A review of minibinder variants against SpoIIID

The starting design is a 75-residue minibinder whose two main helices lie against the sporulation transcriptional regulator SpoIIID, a bacterial DNA-binding protein. All structures here are models, and every effect on binding comes from a calculation on the interface, with nothing measured experimentally.

Target sequence: MHDYIKERTLRIGRHIVETKKTVRTIAKEFGVSKSTVHKDLTERLPEINPELANQVKEVLEYHKAIRHLRGGEATRKKYKVNPKSEDTAKPVG

Starting design: PPFTLDDEDRDELAYGQYNISFLQEILAKRLAKYGPGDAIIIHIRRDLAYFQDYLAKAKKDIIENYLIKLKEAQQ

Predicted starting complex, target first:
């Protein structure tokens, strides 16, 4: 593995654990694709630093669990309209 | 590589669109009863502008990421 890629992988891994930012945001900050970030974190990082890789895995699973898929409830509550279902949503920023 | 939307991309677009659609609906209903100076109409338009901008930025980010992905594939 090239030293540059190893260094990038460790930087991305430490950064995501520290900040809990999404892969999309990390990809933008590092100037690489989301696919490259995923490869760094799930394929490369375990070979370099398995303990950090486990921490990153927890963050990635957290992001899957809190995805914005059904994000309308906060806005509906703001305007005092009950949602049709029990969806939850982040407040309008 | 082909252009595709992953789950994160679809969720971000859906979040923006769900809120826009809801706000447009309540805006239309309130405009039928009140004038444009109504305090609630003003808040609805402000939130609508927020989510329209959010959706535009998400679409821009998706396209930019795809362009980076294409560039990476040439190496």
């Amino acid at each position: 593995m090239h030293d540059y890629i190893k260094e990038r992988t460790l930087r991305i891994g430490r950064h995501i654990v520290e900040t809990k930012k999404t892969v999309r945001t990390i990809a933008k900050e590092f100037g690489v694709s989301k696919s490259t970030v995923h490869k760094d974190l799930t394929e490369r990082l375990p070979e370099i630093n398995p303990e950090l890789a486990n921490q990153v895995k927890e963050v990635l699973e957290y992001h899957k669990a809190i995805r914005h898929l059904r994000g309308g409830e906060a806005t509906r509550k703001k305007y005092k309209v009950n949602p049709k279902s029990e969806d939850t949503a982040k407040p309008v920023g | 590589p082909p252009f595709t939307l992953d789950d994160e991309d679809r969720d971000e677009l859906a979040y923006g669109q769900y809120n826009i659609s809801f706000l447009q609906e309540i805006l239309a209903k309130r405009l039928a009863k009140y004038g444009p100076g109504d305090a609630i109409i003003i808040h609805i338009r402000r939130d609508l502008a927020y989510f329209q901008d959010y959706l535009a930025k998400a679409k821009k980010d998706i396209i930019e990421n795809y362009l980076i992905k294409l560039k990476e594939a040439q190496q």

At one end, the binder's Asp6, Glu8 and Asp9 form salt bridges with target Lys34, while its Asp11 pairs with target Arg67, Glu12 with Arg24, and Asp61 with Arg24 and Lys28. Nearby, binder Asn65, Ile68, Lys69 and Glu72 gather around the target loop carrying Ser33. At the other end, binder Phe22, Leu23, Ile26, Ile40 and Ile44 cover the target helix bearing Thr75, Arg76 and Tyr79. Each step modifies the working design, meaning the best variant so far.

The first step, Lys69Tyr, leaves predicted binding about the same. The lysine, in the binder's second helix, rests against target Ser33, and the tyrosine keeps that contact while reaching target Ser35. Elsewhere, binder Lys33 gains a salt bridge to target Asp87. The wider coverage brings no clear benefit, and Lys69 stays.

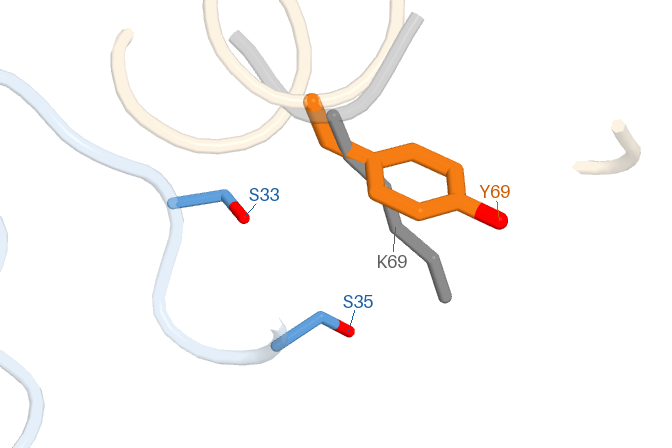
Lys69Tyr beside target Ser33 and Ser35, with the old side chain in gray, the new one in orange and target residues in blue. Dashes in these pictures mark polar contacts in a single prediction; the discussion ignores those that don't recur across predictions.

With Glu12Asp and His43Arg together, predicted binding is stronger. The shorter acid in the first helix keeps its salt bridge to target Arg24, packs against that residue and also pairs with target Arg70. Binder Asp9 picks up a bridge to Arg24 as binder Asp61 trades its own for packing. In the second helix, Arg43 loses the backbone hydrogen bond that histidine made to target Tyr79 and only grazes Tyr79, Ala89 and Pro91. The rearranged charge network is a plausible cause, though this step cannot separate the substitutions. Both enter the working design.

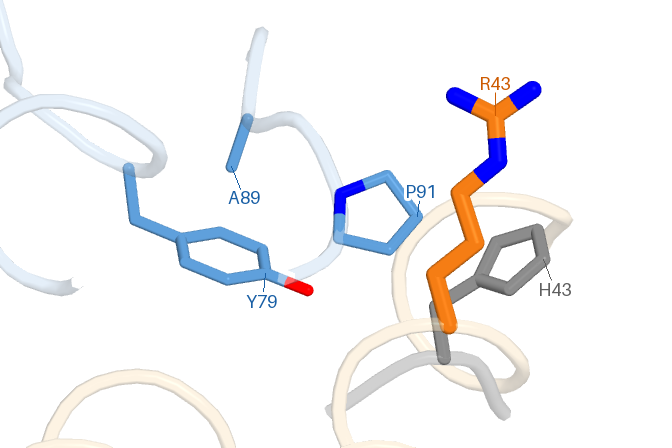
His43Arg with target Tyr79, Ala89 and Pro91.

The pairing of Glu8Asp and Lys33Tyr underperforms in silico. Binder Glu8 bridges to target Lys34 and lies against target Arg67, whereas aspartate pairs with Arg67 alone. Binder residue 33 goes from no steady contact to brushing target Glu86, and binder Ile26 loses touch with target Tyr79. The shorter acid may be unable to reach Lys34, but either substitution could be responsible, and neither is kept.

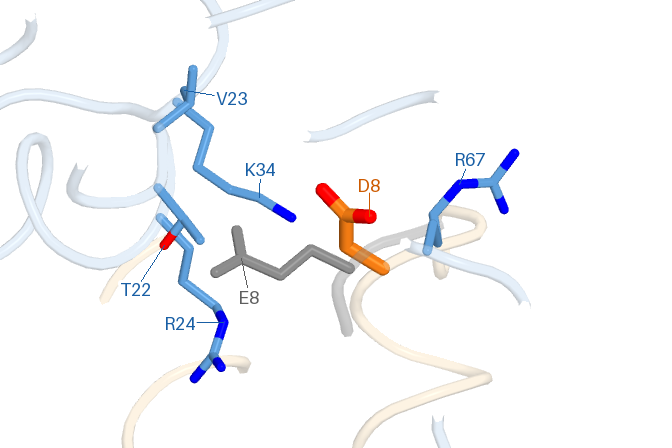
Glu8Asp among target Arg24, Lys34 and Arg67.

Arg43Ser makes little difference to the calculation. Serine settles against target Tyr79 and hydrogen bonds to it through both backbone and side chain, and the backbone of binder Ile44 joins in. Binder Phe22 and Phe51, however, lose their packing on target Tyr79 and Val92, respectively. Gains and losses may cancel, and Arg43 remains.

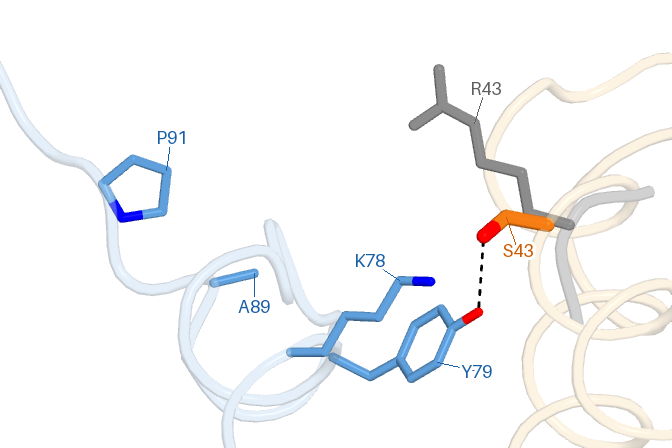
Arg43Ser near target Lys78, Tyr79, Ala89 and Pro91.

Arg43Ala performs on a par with the working design in silico and is not adopted. Alanine also lies against target Tyr79 and restores the backbone hydrogen bonds from binder residues 43 and 44, which need no polar side chain. Binder Phe22 shifts from target Tyr79 to Val81, and packing on target Val92 falls away. Side-chain size seems to matter little here.

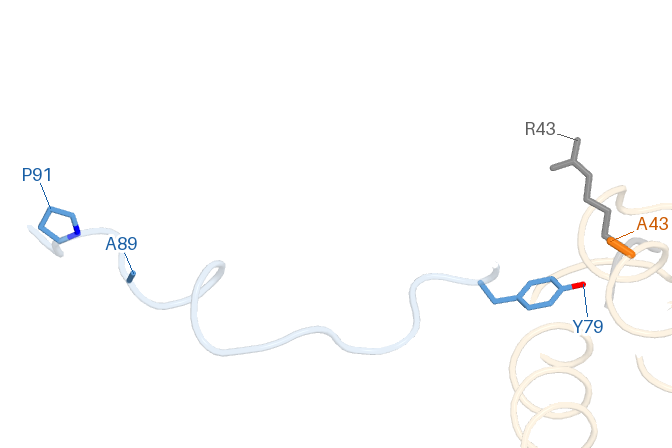
Arg43Ala alongside target Tyr79, Ala89 and Pro91.

After Phe22Val, in the first helix, predicted binding is essentially unchanged. The ring spans target Thr75, Arg76 and Tyr79, while the smaller valine reaches only Thr75 and Arg76. A new salt bridge from binder Glu25 to target Arg76 may help compensate. The working design keeps Phe22.

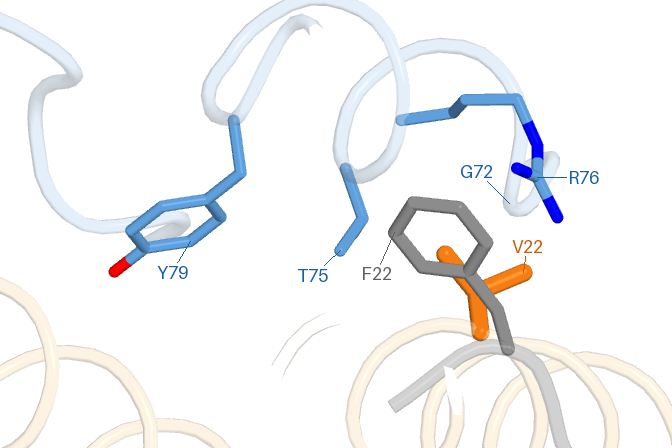
Phe22Val facing target Gly72, Thr75, Arg76 and Tyr79.

Tyr34Asn is neither favored nor disfavored by the calculation. The tyrosine, in the loop between the binder's helices, only skims target Asp87, and asparagine finds no lasting partner. Some contacts shift elsewhere, but this loop residue apparently has little to lose. It stays as tyrosine.

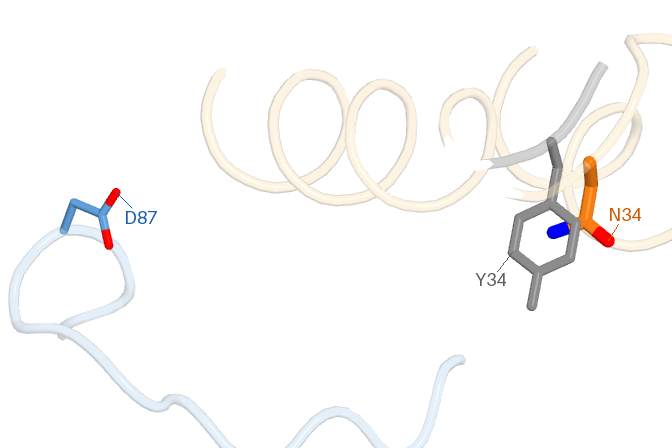
Tyr34Asn and target Asp87.

Phe22Glu comes out about level in silico. Glutamate gives up the ring's contacts with target Thr75 and Tyr79 but stays against Arg76 and forms a salt bridge with it. An aromatic, a small branched and an acidic side chain thus serve about equally, suggesting a tolerant position. Phe22 is retained.

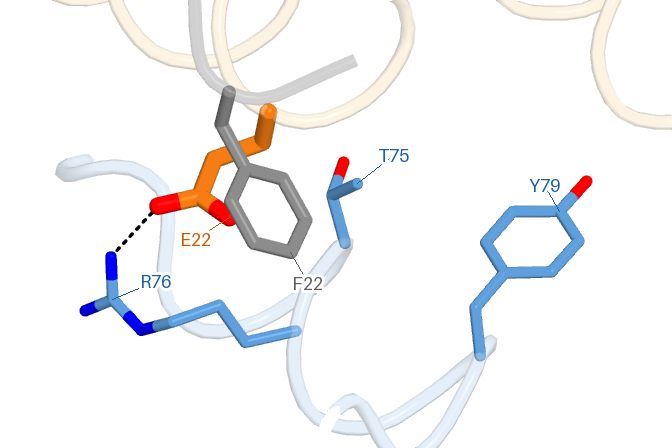
Phe22Glu next to target Thr75, Arg76 and Tyr79.

When Arg30Tyr is combined with Glu72Gln, predicted binding is far weaker. In the working design, binder Arg30 lies against target Asp87, and binder Glu72 hydrogen bonds to target Ser33, including its backbone, and to Thr36. The variant cannot be placed reliably on the target, so its contacts are unknown. A neutral amide might hold that loop less well than a carboxylate, but losing the arginine could matter too. Both substitutions are dropped.

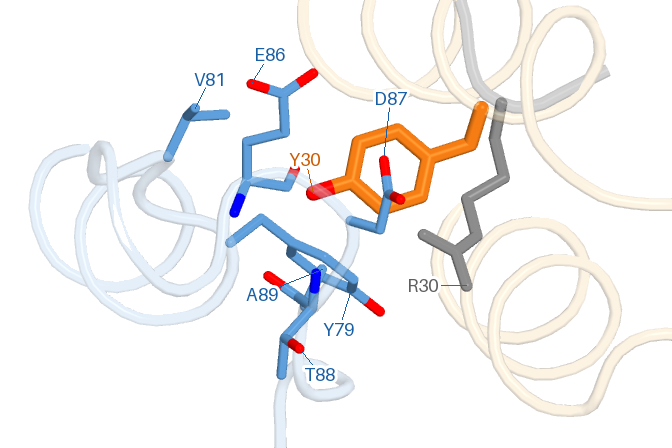
Arg30Tyr, with the variant overlaid on the earlier design's pose, near target Tyr79, Val81, Glu86 and Asp87.

Ile26Val with Phe51Lys is strongly disfavored by the calculation and is set aside. Binder Ile26 ordinarily touches target Tyr79, and binder Phe51 touches target Val92, but the variant's binding arrangement is too uncertain to read. Trimming one hydrophobic side chain and replacing another with a charge could disturb either the interface or the packing between the binder's helices. Their separate effects are unresolved.

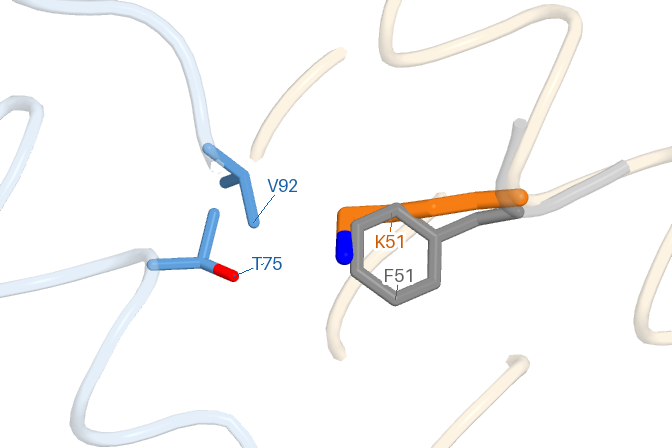
Phe51Lys, with the variant superimposed on the earlier design's pose, beside target Thr75 and Val92.

Asn65Asp outperforms the working design in silico and is carried forward. Both residues, late in the second helix, lie against target Lys34 and hydrogen bond to its backbone, and aspartate also touches target Ser33. Binder Ile44 regains its backbone bond to target Tyr79, while binder Asp47 leaves target Val92. A negative charge may suit the start of the target helix at Lys34, where backbone amides are exposed, though the local contacts change very little.

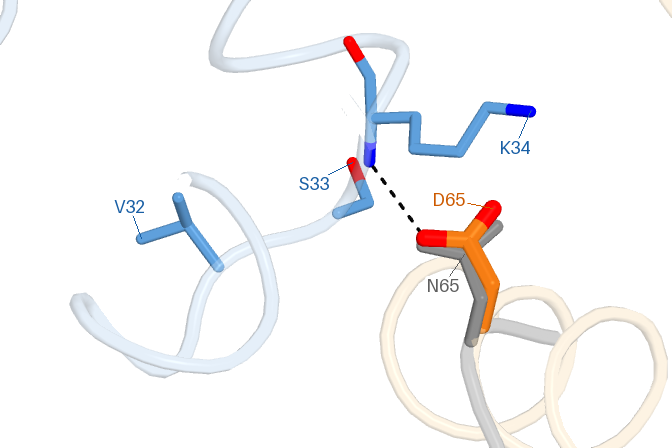
Asn65Asp against target Val32, Ser33 and Lys34.

Gln17Arg has no appreciable effect on predicted binding. Neither side chain at this first-helix position makes steady contact with the target, so the added charge probably lies too far from the interface to matter. Gln17 stays.

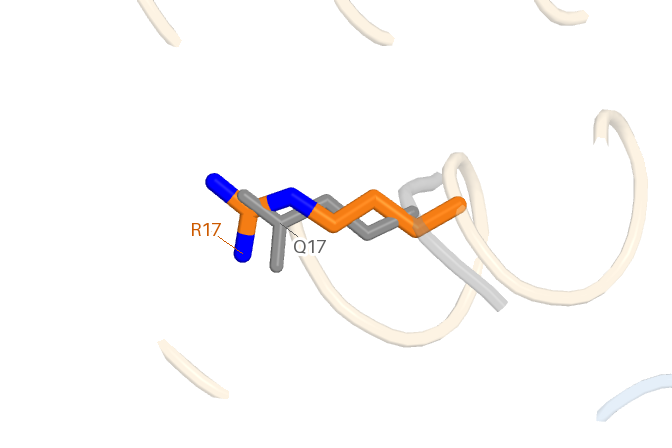
Gln17Arg, with no target residue close enough to be drawn.

Arg43His, a return to the starting residue, ties with the working design in the calculation. Arginine by now rests on target Lys78 and Tyr79, with a backbone hydrogen bond to Tyr79; histidine keeps the bond and leans on target Pro91. Arg43 stays, but this neutral reversal points to Glu12Asp as the likelier source of their earlier joint gain.

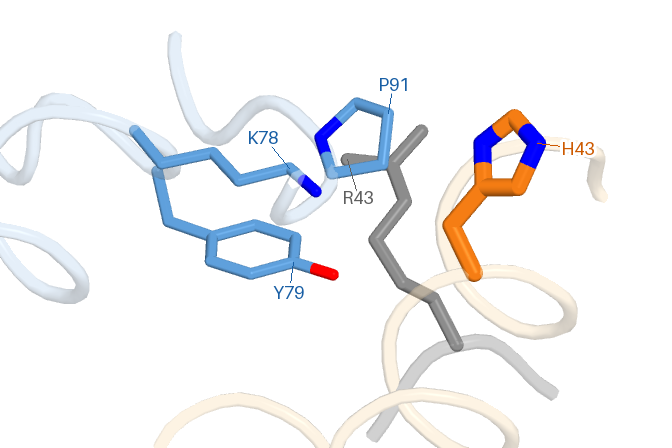
Arg43His with target Lys78, Tyr79 and Pro91.

With Glu8Ile, predicted binding is much weaker. Glutamate lies against target Arg24 and Arg67 and bridges to Lys34, whereas isoleucine scarcely reaches Arg67. Binder Asp6 also loses its bridge to target Lys34, and binder Ile44 its backbone bond to target Tyr79. A hydrocarbon cannot balance these basic residues. Since the aspartate variant lost the Lys34 bridge too, the position probably needs length as well as charge. Glu8 is kept.

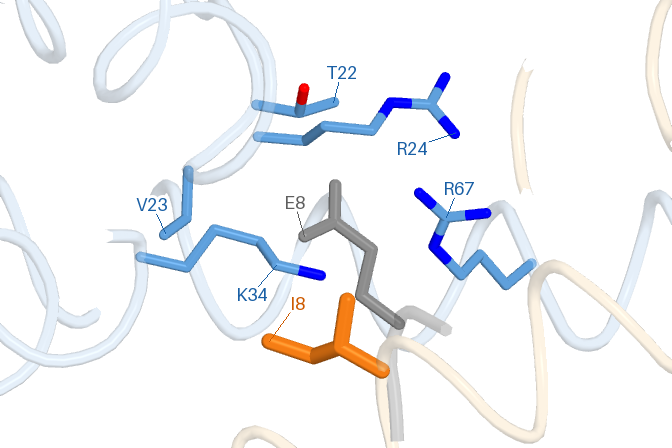
Glu8Ile amid target Arg24, Lys34 and Arg67.

Asp6Ile, in the loop before the first helix, is disfavored by the calculation. It exchanges a salt bridge with target Lys34 for packing on Val23 and Lys34. Binder Glu8 also gives up its Lys34 bridge and pairs with target Arg24. Nonpolar contact seems a poor replacement for charge pairing around this lysine, and Asp6 remains.

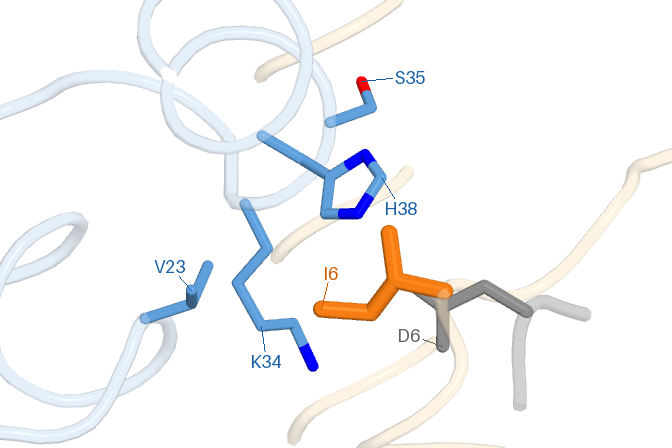
Asp6Ile near target Val23, Lys34, Ser35 and His38.

Ala58Ile, in the second helix, makes predicted binding stronger. Alanine hardly reaches target Arg24, while isoleucine packs against it. Binder Glu8 gains a hydrogen bond to the Arg24 backbone, and the backbone of binder Asp11 bonds to target Arg70. The larger side chain plausibly fills a gap and steadies the arginine among its acidic partners. Ile58 joins the working design.

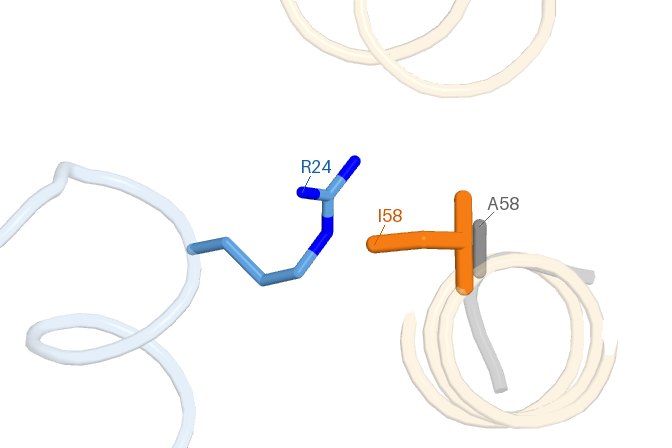
Ala58Ile beside target Arg24.

Arg43Ser, applied to this updated design, leaves predicted binding much as it is. Arginine's packing on target Lys78 and Tyr79 gives way to serine's packing and hydrogen bonds with Tyr79, and binder Phe22 again loses contact with that tyrosine. The exchange appears even, and serine is not adopted.

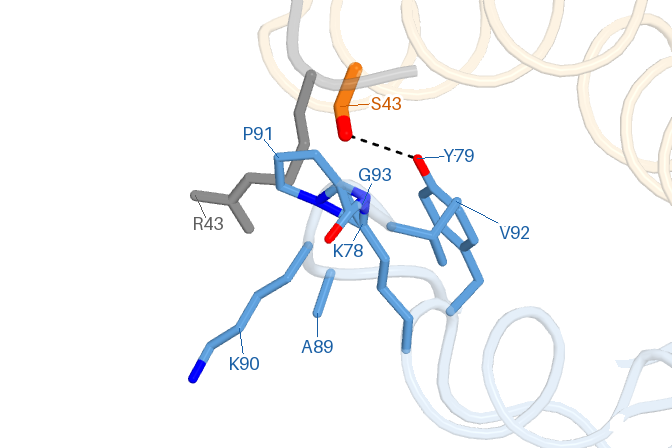
Arg43Ser with target Lys78, Tyr79 and the stretch from Ala89 to Gly93.

Arg43Ser together with Asp65Asn roughly matches the working design in silico, and neither is carried forward. Serine engages target Tyr79 as before, and asparagine preserves aspartate's contacts with target Ser33 and Lys34. Because serine alone is neutral, undoing Asn65Asp seems to cost little here. The earlier advantage of aspartate may therefore depend on the surrounding sequence, and the contacts do not settle why.

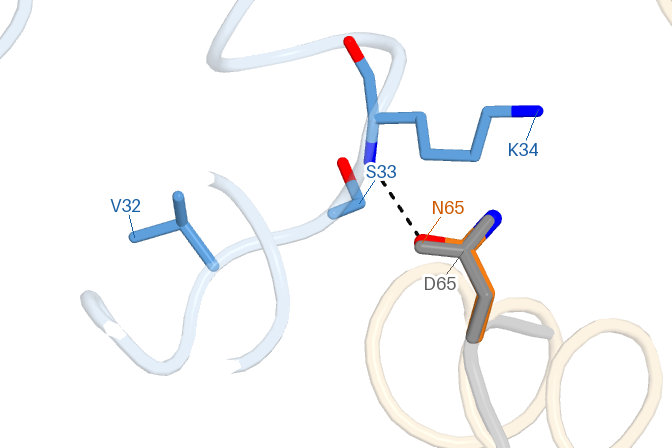
Asp65Asn next to target Val32, Ser33 and Lys34.

The best design overall carries Glu12Asp, His43Arg, Ala58Ile and Asn65Asp. Its predicted binding is far stronger than that of the starting design, and its interface is modelled with confidence.

Final design: PPFTLDDEDRDDLAYGQYNISFLQEILAKRLAKYGPGDAIIIRIRRDLAYFQDYLAKIKKDIIEDYLIKLKEAQQ

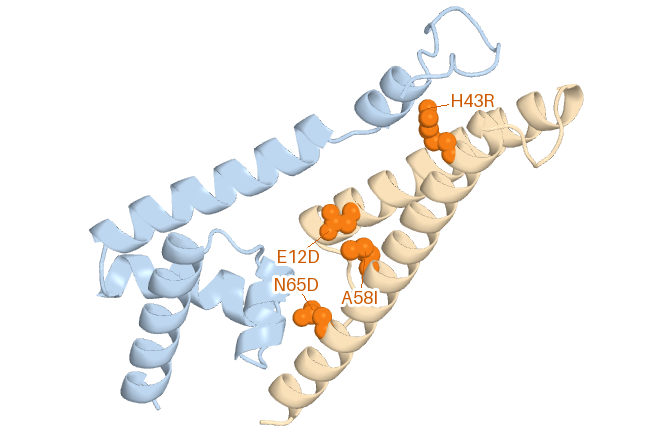
The whole final complex, with the target in pale blue, the binder in pale orange and side chains that differ from the start as orange spheres.

The predictions favor a binder that meets the target's Arg24, Lys34, Arg67 and Arg70 with a cluster of acids. Binder Asp6 and Glu8 have the most direct support, Asp12 is supported indirectly, and Asp9, Asp11 and Asp61 extend the modelled network. Hydrophobic bulk is favored at binder position 58, where it meets target Arg24 without removing an acid. Around target Ser33 and Lys34, the models place hydrogen-bond acceptors: aspartate at binder position 65, with asparagine comparable in one setting, and glutamate at 72.

Around target Thr75 and Tyr79, the best design keeps a hydrophobic surface of binder Leu23, Ile26, Ile40 and Ile44, flanked by polar contacts from Asn19 and Asp47, although none is varied alone. Binder positions 17, 22, 34, 43 and 69 tolerate the substitutions tried, and extra contacts there bring no clear predicted gain. The calculations argue against replacing the acids at 6 and 8 with hydrophobic residues, and against the combinations Glu8Asp with Lys33Tyr, Arg30Tyr with Glu72Gln, and Ile26Val with Phe51Lys.